The target was a CdiI immunity protein domain-containing protein.

Target sequence: MTNKEIETLDLFIYRTSMWINPIDKNTITSFIHGFEAGTDKKSFTSLLKDYLESEHNINGSNQGWPNQVLLYAQKNELSWSNAFLELGITIISKLKTVANNELS

Starting nanobody, numbered sequentially along the chain: QVQLQESGGGLVQPGGSLRLSCAASGSNIRIFEMGWYRQVPGKERELVATIRSDGTTLFADSARGRFTISRGNAKNTVYLQMNNLKPEDTAVYYCWSLWLSRSFYSTWGQGTQVTVSS

Structure prediction before any mutation:
């Protein structure tokens, strides 16, 4: 992902109401899928999937990443949208680390 | 492993101020982000504020304008200054840190109680 793309997702996560209404699973999922349709690779959702599998033992299946977030939400007694926020903060930080290492 | 030491909670009257502190410690680690979440019993935890290693600060809408987050002279300490406190701010405040060793990890503190009551 480019630095501009990472900055856009970062702003989306912290200022979600500026981008979508209502804020829920369907609108967030639609935004992310639309955003990644415009990128060469699905870096955000790929890293989110890998993180949930490796660090939380939440494996992807035919249901895709929105179901992995649901399982994380249930495990942590969170709404889907707040689970996505927590995970999104982590994934953006990981993406910034990868981008900087690739440019250095 | 990162260990988080929280302090600064307590009882305060509406309109008052508190300053929360969190210190992260560990060997062979890199701290990427630190911040604060809060939780009222029976409710889900919610974001309050974060600060990144580059100094960028982010706030939830409920905290913007009343709270500030800053990093101490050592990069592994953060402070949450809470001003104009309201009864709705009553919660357990948890320090949170994202860090890297051989993998990415997140760590939660034990929490510090903030009570805003007349």
């Amino acid at each position: 992902m480019t630095n501009k793309e990472i900055e856009t997702l970062d702003l989306f996560i912290y200022r979600t109401s500026m981008w979508i209404n209502p804020i829920d699973k369907n609108t967030i999922t639609s935004f992310i899928h639309g955003f990644e349709a415009g990128t060469d690779k699905k870096s955000f959702t790929s890293l989110l999937k890998d993180y949930l599998e490796s660090e939380h033992n939440i494996n992807g299946s035919n249901q895709g990443w929105p179901n992995q977030v649901l399982l994380y939400a249930q495990k942590n007694e969170l709404s889907w949208s707040n689970a996505f926020l927590e995970l999104g903060i982590t994934i953006i930080s990981k993406l910034k680390t990868v981008a900087n290492n690739e440019l250095s | 492993q990162v260990q988080l030491q929280e302090s600064g909670g307590g009882l305060v009257q509406p309109g008052g101020s508190l300053r929360l502190s969190c210190a992260a410690s560990g060997s062979n680690i890199r701290i990427f982000e630190m911040g604060w979440y809060r939780q009222v019993p029976g409710k889900e935890r919610e974001l309050v504020a974060t600060i990144r290693s580059d100094g960028t600060t982010l706030f939830a809408d409920s905290a913007r304008g009343r709270f500030t987050i800053s990093r101490g002279n050592a990069k592994n300490t953060v402070y949450l200054q809470m001003n104009n406190l309201k009864p709705e701010d009553t919660a357990v405040y948890y320090c949170w840190s994202l860090w890297l060793s051989r993998s990415f990890y997140s760590t939660w503190g034990q929490g510090t109680q903030v009570t805003v009551s007349s």

All structures and binding effects described here were computed, and none was measured.

The first design made three changes in the binder's CDR3: leucine 98 to tyrosine, serine 103 to glycine and serine 106 to proline. It was predicted to destabilize the complex severely. Leu98 had rested against the target's Thr90, while the serines had only grazed its Glu55 and Tyr51. No reliable binding position emerged, so the cause was unclear, and the starting sequence remained the baseline.

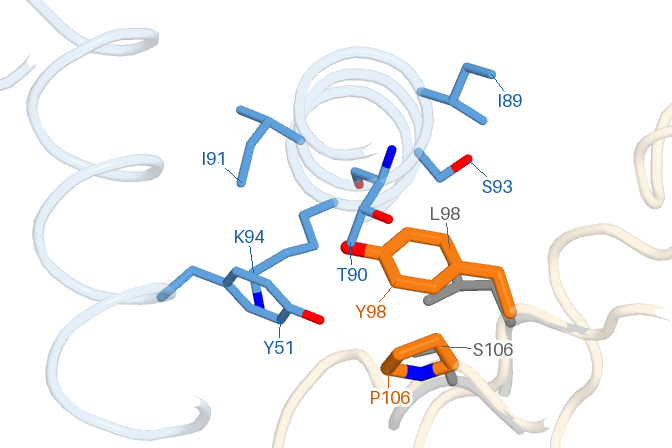
Leucine 98 to tyrosine and serine 106 to proline, overlaid on the earlier pose near Tyr51 and Thr90, with old side chains gray, new ones orange and target residues blue. Only one of the repeated predictions is pictured each time, with dashes for its possible hydrogen bonds; a bond that most other predictions lack is treated as absent in the text.

Changing the binder's phenylalanine 32 to serine in CDR1, with arginine 52 to tyrosine and leucine 58 to isoleucine in CDR2, was predicted to be strongly destabilizing. Phe32 had contacted the target's Thr97, Arg52 had formed a salt bridge with its Asp10, and Leu58 had leaned on its Tyr14. This design could not be placed with confidence either.

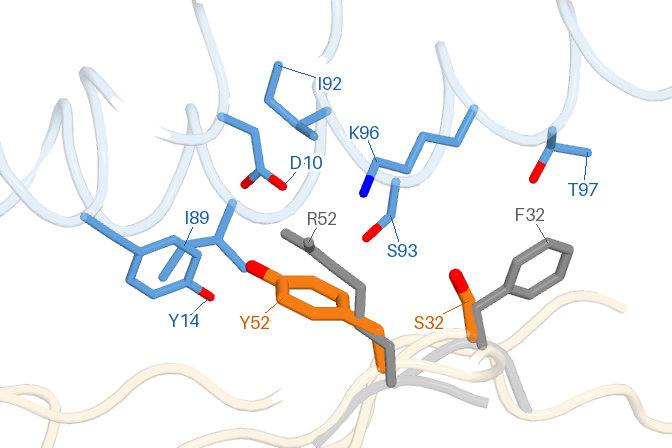
Arginine 52 to tyrosine and phenylalanine 32 to serine, overlaid on the earlier pose near target Asp10, Tyr14 and Thr97.

Isoleucine 29 to valine in CDR1 and serine 106 to methionine in CDR3 were together predicted to stabilize the complex. Binder residue 29 had no lasting target contact in either form, but the longer Met106 reached the target's Glu86. The binder shifted, moving its Phe32 from target Thr97 to Ser93. Methionine's reach was the likelier explanation, though it was not tested alone. Both changes entered the baseline.

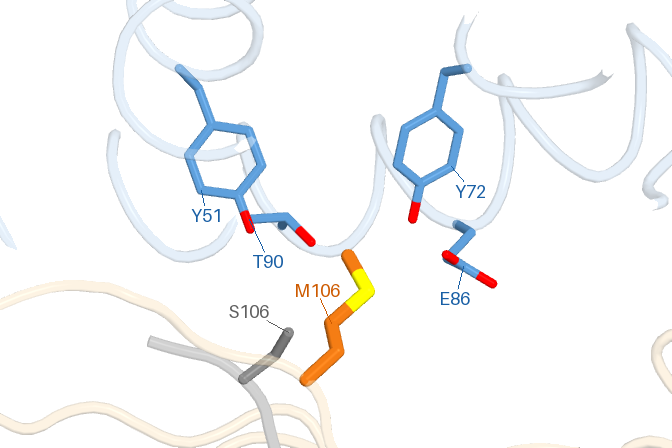
Serine 106 to methionine, with target Tyr51, Tyr72 and Glu86.

A large destabilization was predicted for arginine 52 to tryptophan with leucine 58 to phenylalanine. The binder took a different pose, with Trp52 against the target's Arg15 and Met18 and hydrogen-bonded to its Tyr14 backbone. Phe58 also met Met18. These contacts apparently could not replace the old arrangement, which included the salt bridge to Asp10.

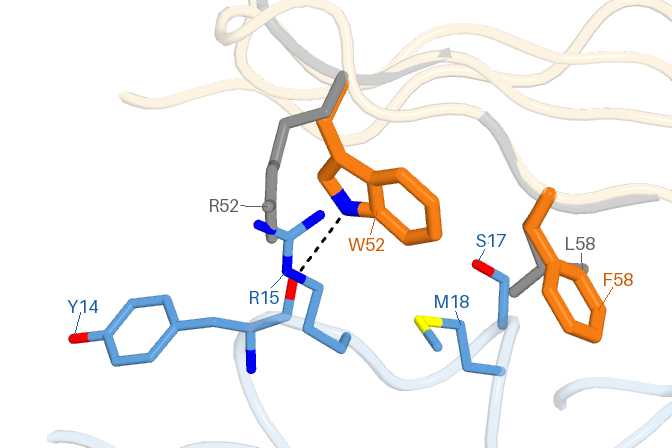
Arginine 52 to tryptophan and leucine 58 to phenylalanine near target Tyr14, Arg15 and Met18, with the old binder overlaid on the new pose.

The next design, glutamate 33 to valine in CDR1 with serine 103 to threonine, was predicted to destabilize the complex. Glu33 had hydrogen-bonded to the target's Tyr14 and lain against that ring and Ile89. Valine, short and nonpolar, hardly reached either, which may have been the cost. Binder residue 103 exchanged a hydrogen bond to target Glu55 for one to Lys94.

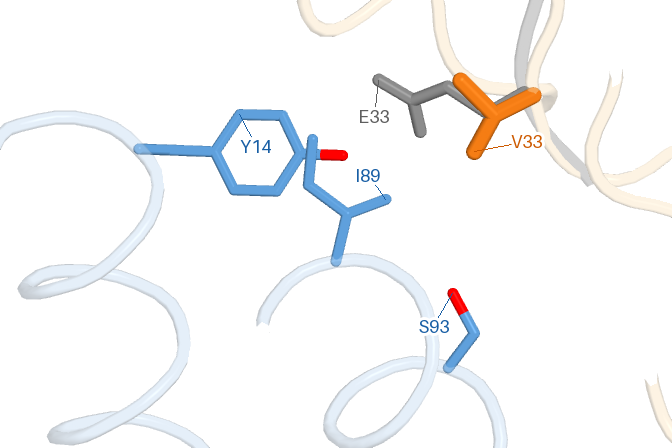
Glutamate 33 to valine, with target Tyr14, Ile89 and Ser93.

Arginine 30 to glutamine in CDR1, arginine 52 to isoleucine and leucine 98 to tyrosine made a combination predicted to destabilize the complex. The binder lost its salt bridges to the target's Glu102 and Asp10 and bound in another pose. Ile52 met target Arg15, while Tyr98 left Ile89 and Thr90 for Leu85 and the Ile13 backbone. No single change could be blamed.

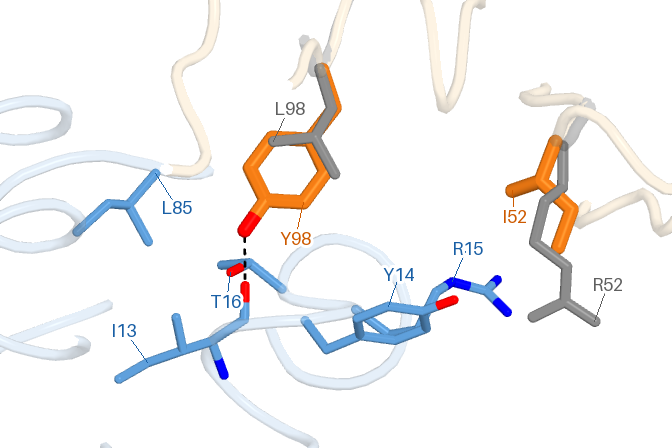
Leucine 98 to tyrosine and arginine 52 to isoleucine near target Ile13, Arg15 and Leu85, with the old binder overlaid on the new pose.

On its own, leucine 98 to valine was predicted to destabilize the complex greatly. Leucine had spanned the target's Ile89 and Thr90, whereas valine, a carbon shorter, kept only Thr90. The binder's framework Tyr37 also lost its hydrogen bond to target Glu86, and new bonds from framework Glu44 did not compensate. Reach probably mattered at this position.

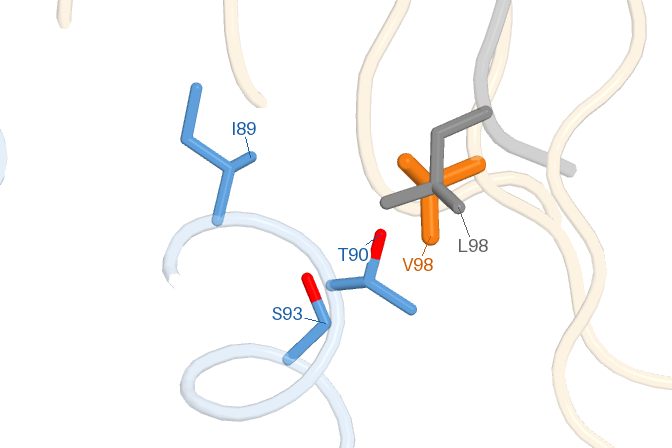
Leucine 98 to valine, with target Ile89, Thr90 and Ser93.

Tyrosine 105 to arginine, in CDR3, was predicted to stabilize the complex. The tyrosine had only brushed the target's Glu55, but the long, positively charged arginine formed a salt bridge with it. That pairing plausibly explained the gain in this setting, and Arg105 joined the baseline.

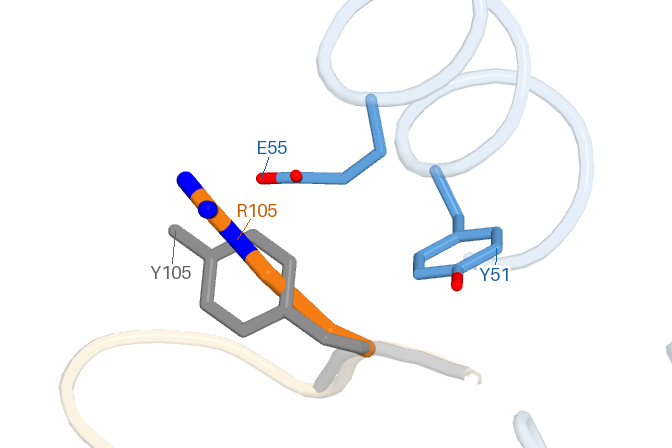
Tyrosine 105 to arginine, with target Tyr51 and Glu55.

For leucine 98 to histidine, the prediction was a much less stable complex. His98 kept contact with the target's Ile89 and Thr90 and added a hydrogen bond to Thr90. However, the binder shifted, parting its Glu33 from target Tyr14 and its Arg30 from Glu102. The local gain seemed to come at the expense of contacts elsewhere.

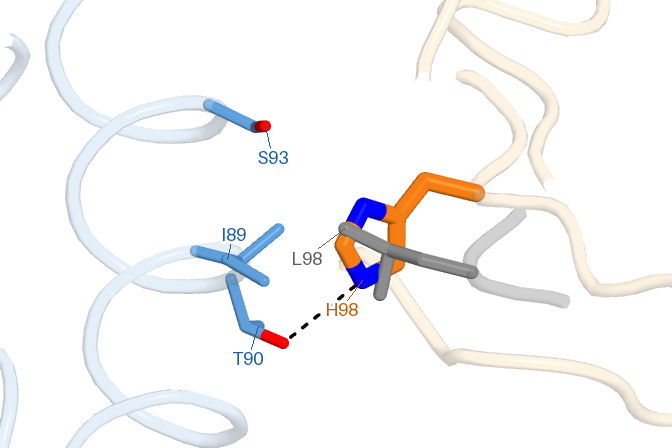
Leucine 98 to histidine, with target Ile89, Thr90 and Ser93.

Pairing glutamate 33 to asparagine with leucine 98 to histidine was also predicted to destabilize the complex, though less severely. His98 again bonded to the target's Thr90, and Asn33 bonded to Ser93, giving up the glutamate's contacts with Tyr14 and Ile89. The binder's Trp96 also came away from target Glu86. The baseline was kept.

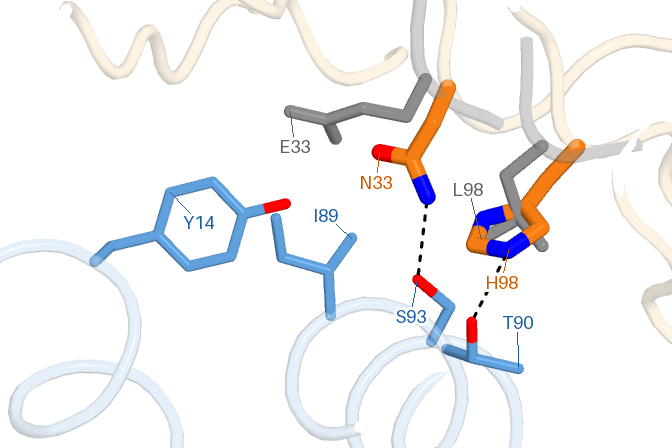
Leucine 98 to histidine and glutamate 33 to asparagine, with target Tyr14, Ile89, Thr90 and Ser93.

Glutamate 33 to asparagine and leucine 98 to histidine, now joined by tryptophan 96 to arginine in CDR3, were predicted to stabilize the complex. Where tryptophan had merely touched the target's Glu86, Arg96 formed a salt bridge with it and a hydrogen bond to Tyr72. His98 now bonded to the side chain and backbone of Glu86, Asn33 bonded to Tyr14, and both touched Ile89.

Only Arg96 separated this design from the previous one, so it accounted for the reversal, perhaps by giving the acidic Glu86 a partner and settling the other two residues into place. All three changes were carried into the baseline.

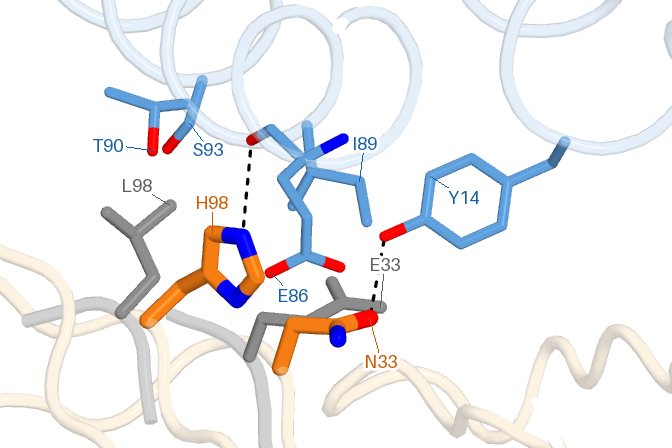
Leucine 98 to histidine and glutamate 33 to asparagine, with target Tyr14, Glu86 and Ile89.

Phenylalanine 32 to leucine with arginine 105 to serine was predicted to leave stability about the same. Phe32 had covered the target's Ile89, Thr90 and Ser93, while leucine only skimmed Ser93, and Ser105 lost the salt bridge to Glu55. The contacts did not explain why these losses cost so little. Neither change was kept.

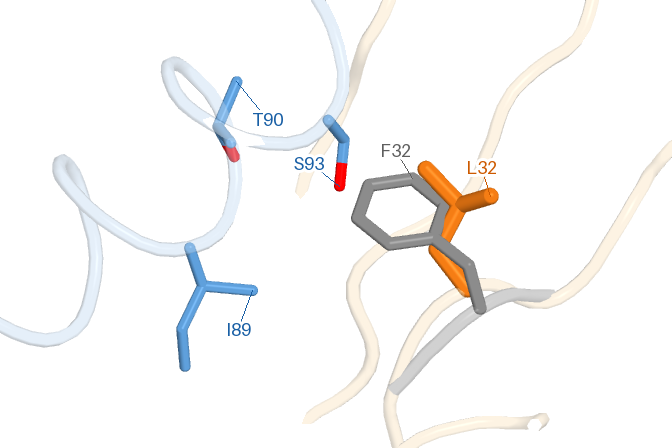
Phenylalanine 32 to leucine, with target Ile89, Thr90 and Ser93.

Threonine 57 to asparagine, in CDR2, had little predicted effect on the complex. Both residues hydrogen-bonded to the target's Arg15 through their own backbone, which probably made the side chain unimportant. The baseline retained threonine.

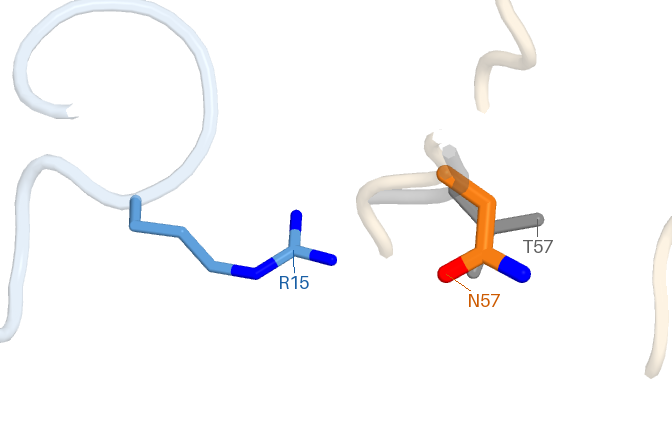
Threonine 57 to asparagine, with target Arg15.

Threonine 56 to isoleucine in CDR2, with histidine 98 to arginine and phenylalanine 104 to tyrosine in CDR3, was predicted to destabilize the complex sharply. Ile56 stayed against the target's Tyr14, and Tyr104 added hydrogen bonds to Thr97 and the Ser93 backbone. Arg98 gained a bond to Thr90 but lost the one to the Glu86 side chain, while the binder's Tyr37 drew away from target Asn82 and Glu86. A second arginine near Arg96 may have crowded the site, although no change was isolated.

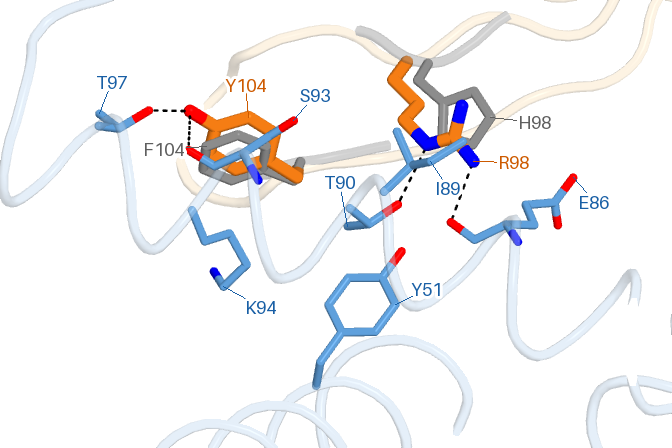
Phenylalanine 104 to tyrosine and histidine 98 to arginine, with target Glu86, Thr90, Ser93 and Thr97.

The single change of arginine 96 to asparagine was predicted to be highly destabilizing. Short and uncharged, Asn96 made no lasting target contact, so the links to Glu86 and Tyr72 disappeared. The binder's Met106 also lost the target's Tyr51 and Tyr72, suggesting that the arginine had supported its neighbors.

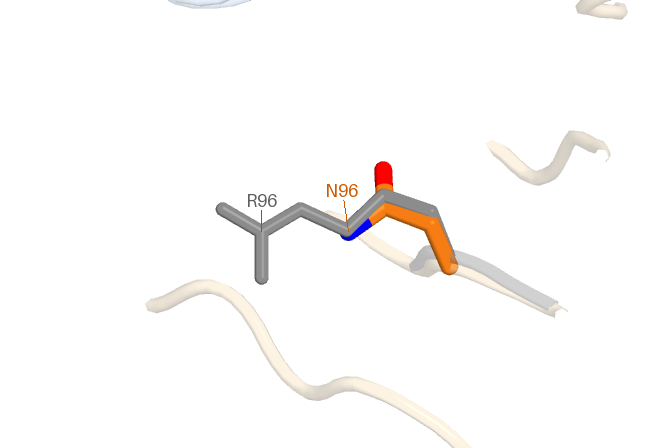
Arginine 96 to asparagine, with the old binder overlaid on the new pose and no target residue close enough to draw.

Arginine 96 to threonine with arginine 105 to tyrosine likewise gave a large predicted destabilization. Thr96 fell short of the target, and Tyr105 made only glancing contact with its Tyr51 and Glu55. Both salt bridges were gone, but the earlier changes at these positions pointed to the loss of Arg96 as the main cause.

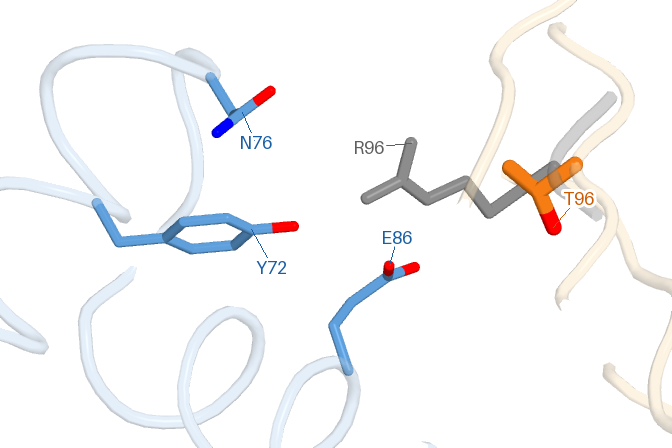
Arginine 96 to threonine, with target Tyr72, Asn76 and Glu86.

Made alone, arginine 52 to tryptophan was predicted to destabilize the complex heavily. No dependable pose was found. Arg52 had paired with the target's Asp10 and lain against Tyr14, which apparently outweighed sitting near the like charge of Lys96. A bulky, neutral ring could not supply that charge pairing.

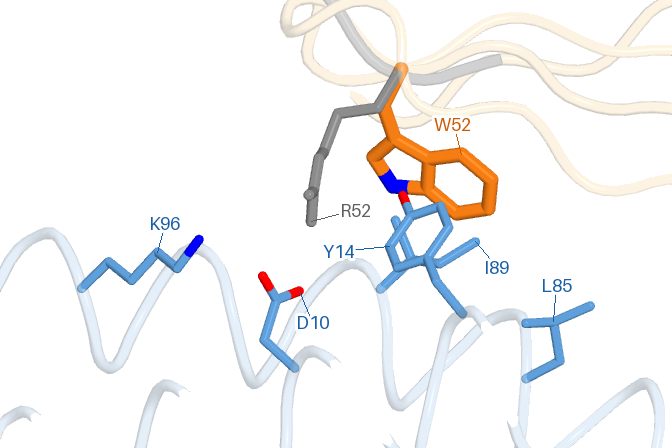
Arginine 52 to tryptophan, overlaid on the earlier pose near target Asp10, Tyr14 and Lys96.

Predicted stability hardly moved when phenylalanine 32 to leucine was combined with arginine 105 to glutamine. Leu32 again made little contact, and Gln105 replaced the salt bridge to the target's Glu55 with a hydrogen bond. As with serine, the charge at binder position 105 appeared dispensable in this setting. The baseline stood.

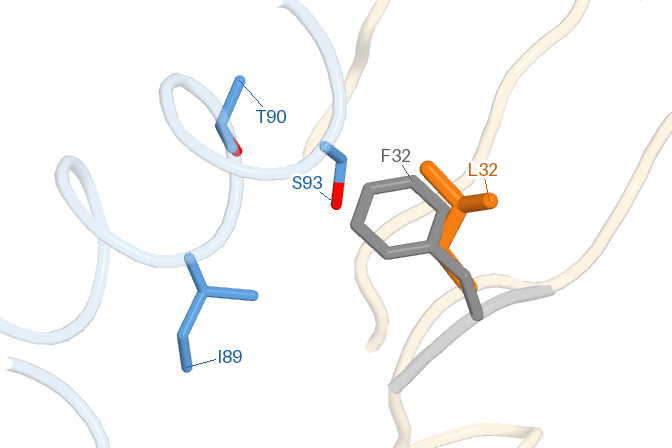
Phenylalanine 32 to leucine, with target Ile89, Thr90 and Ser93.

Histidine 98 to threonine with serine 103 to histidine was predicted to destabilize the complex substantially. Thr98 touched only the target's Thr90, giving up Glu86 and Ile89, and the binder's Phe32 lost Ile89 and Thr90. His103 gained a hydrogen bond to target Glu55. The echo of valine at position 98 suggested that a short, branched residue fitted poorly there, though the two changes were not separated.

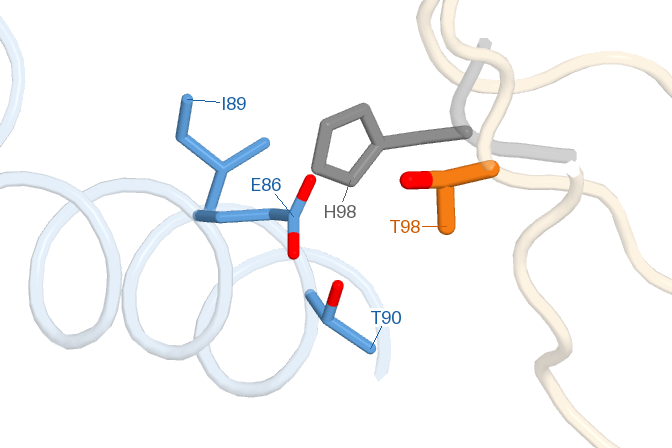
Histidine 98 to threonine, with target Glu86, Ile89 and Thr90.

The best design overall carried Val29, Asn33, Arg96, His98, Arg105 and Met106. It was predicted to form a far more stable complex than the starting nanobody, with a confidently modelled interface.

Final sequence: QVQLQESGGGLVQPGGSLRLSCAASGSNVRIFNMGWYRQVPGKERELVATIRSDGTTLFADSARGRFTISRGNAKNTVYLQMNNLKPEDTAVYYCRSHWLSRSFRMTWGQGTQVTVSS

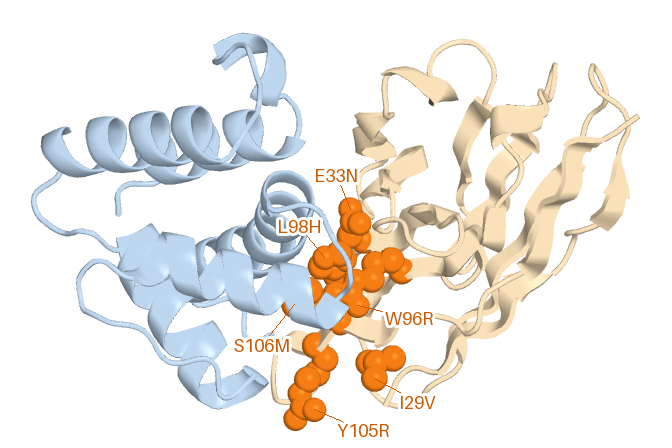
The final complex, with the target pale blue, the binder pale orange and side chains that differ from the start shown as orange spheres.

The predictions favored a binder with two arginine anchors: Arg52 facing the target's Asp10 and Tyr14, and Arg96 facing its Glu86 and Tyr72. Binder position 98 needed to reach target Ile89, with leucine preferred alongside Trp96 and histidine favored only once Arg96 was present. The better designs also had a polar residue at 33 bonding to target Tyr14, methionine at 106 against Glu86, and phenylalanine at 104, which finally lay along Thr90, Ser93 and Lys94. Arginine at 105 helped relative to tyrosine, but serine or glutamine was later tolerated together with leucine at 32, as was asparagine at 57 on its own.

The predictions argued against replacing either anchor with a neutral residue, putting short, branched side chains at 98, and adding hydrogen bonds at the price of existing contacts around the target's Tyr14 and Glu86.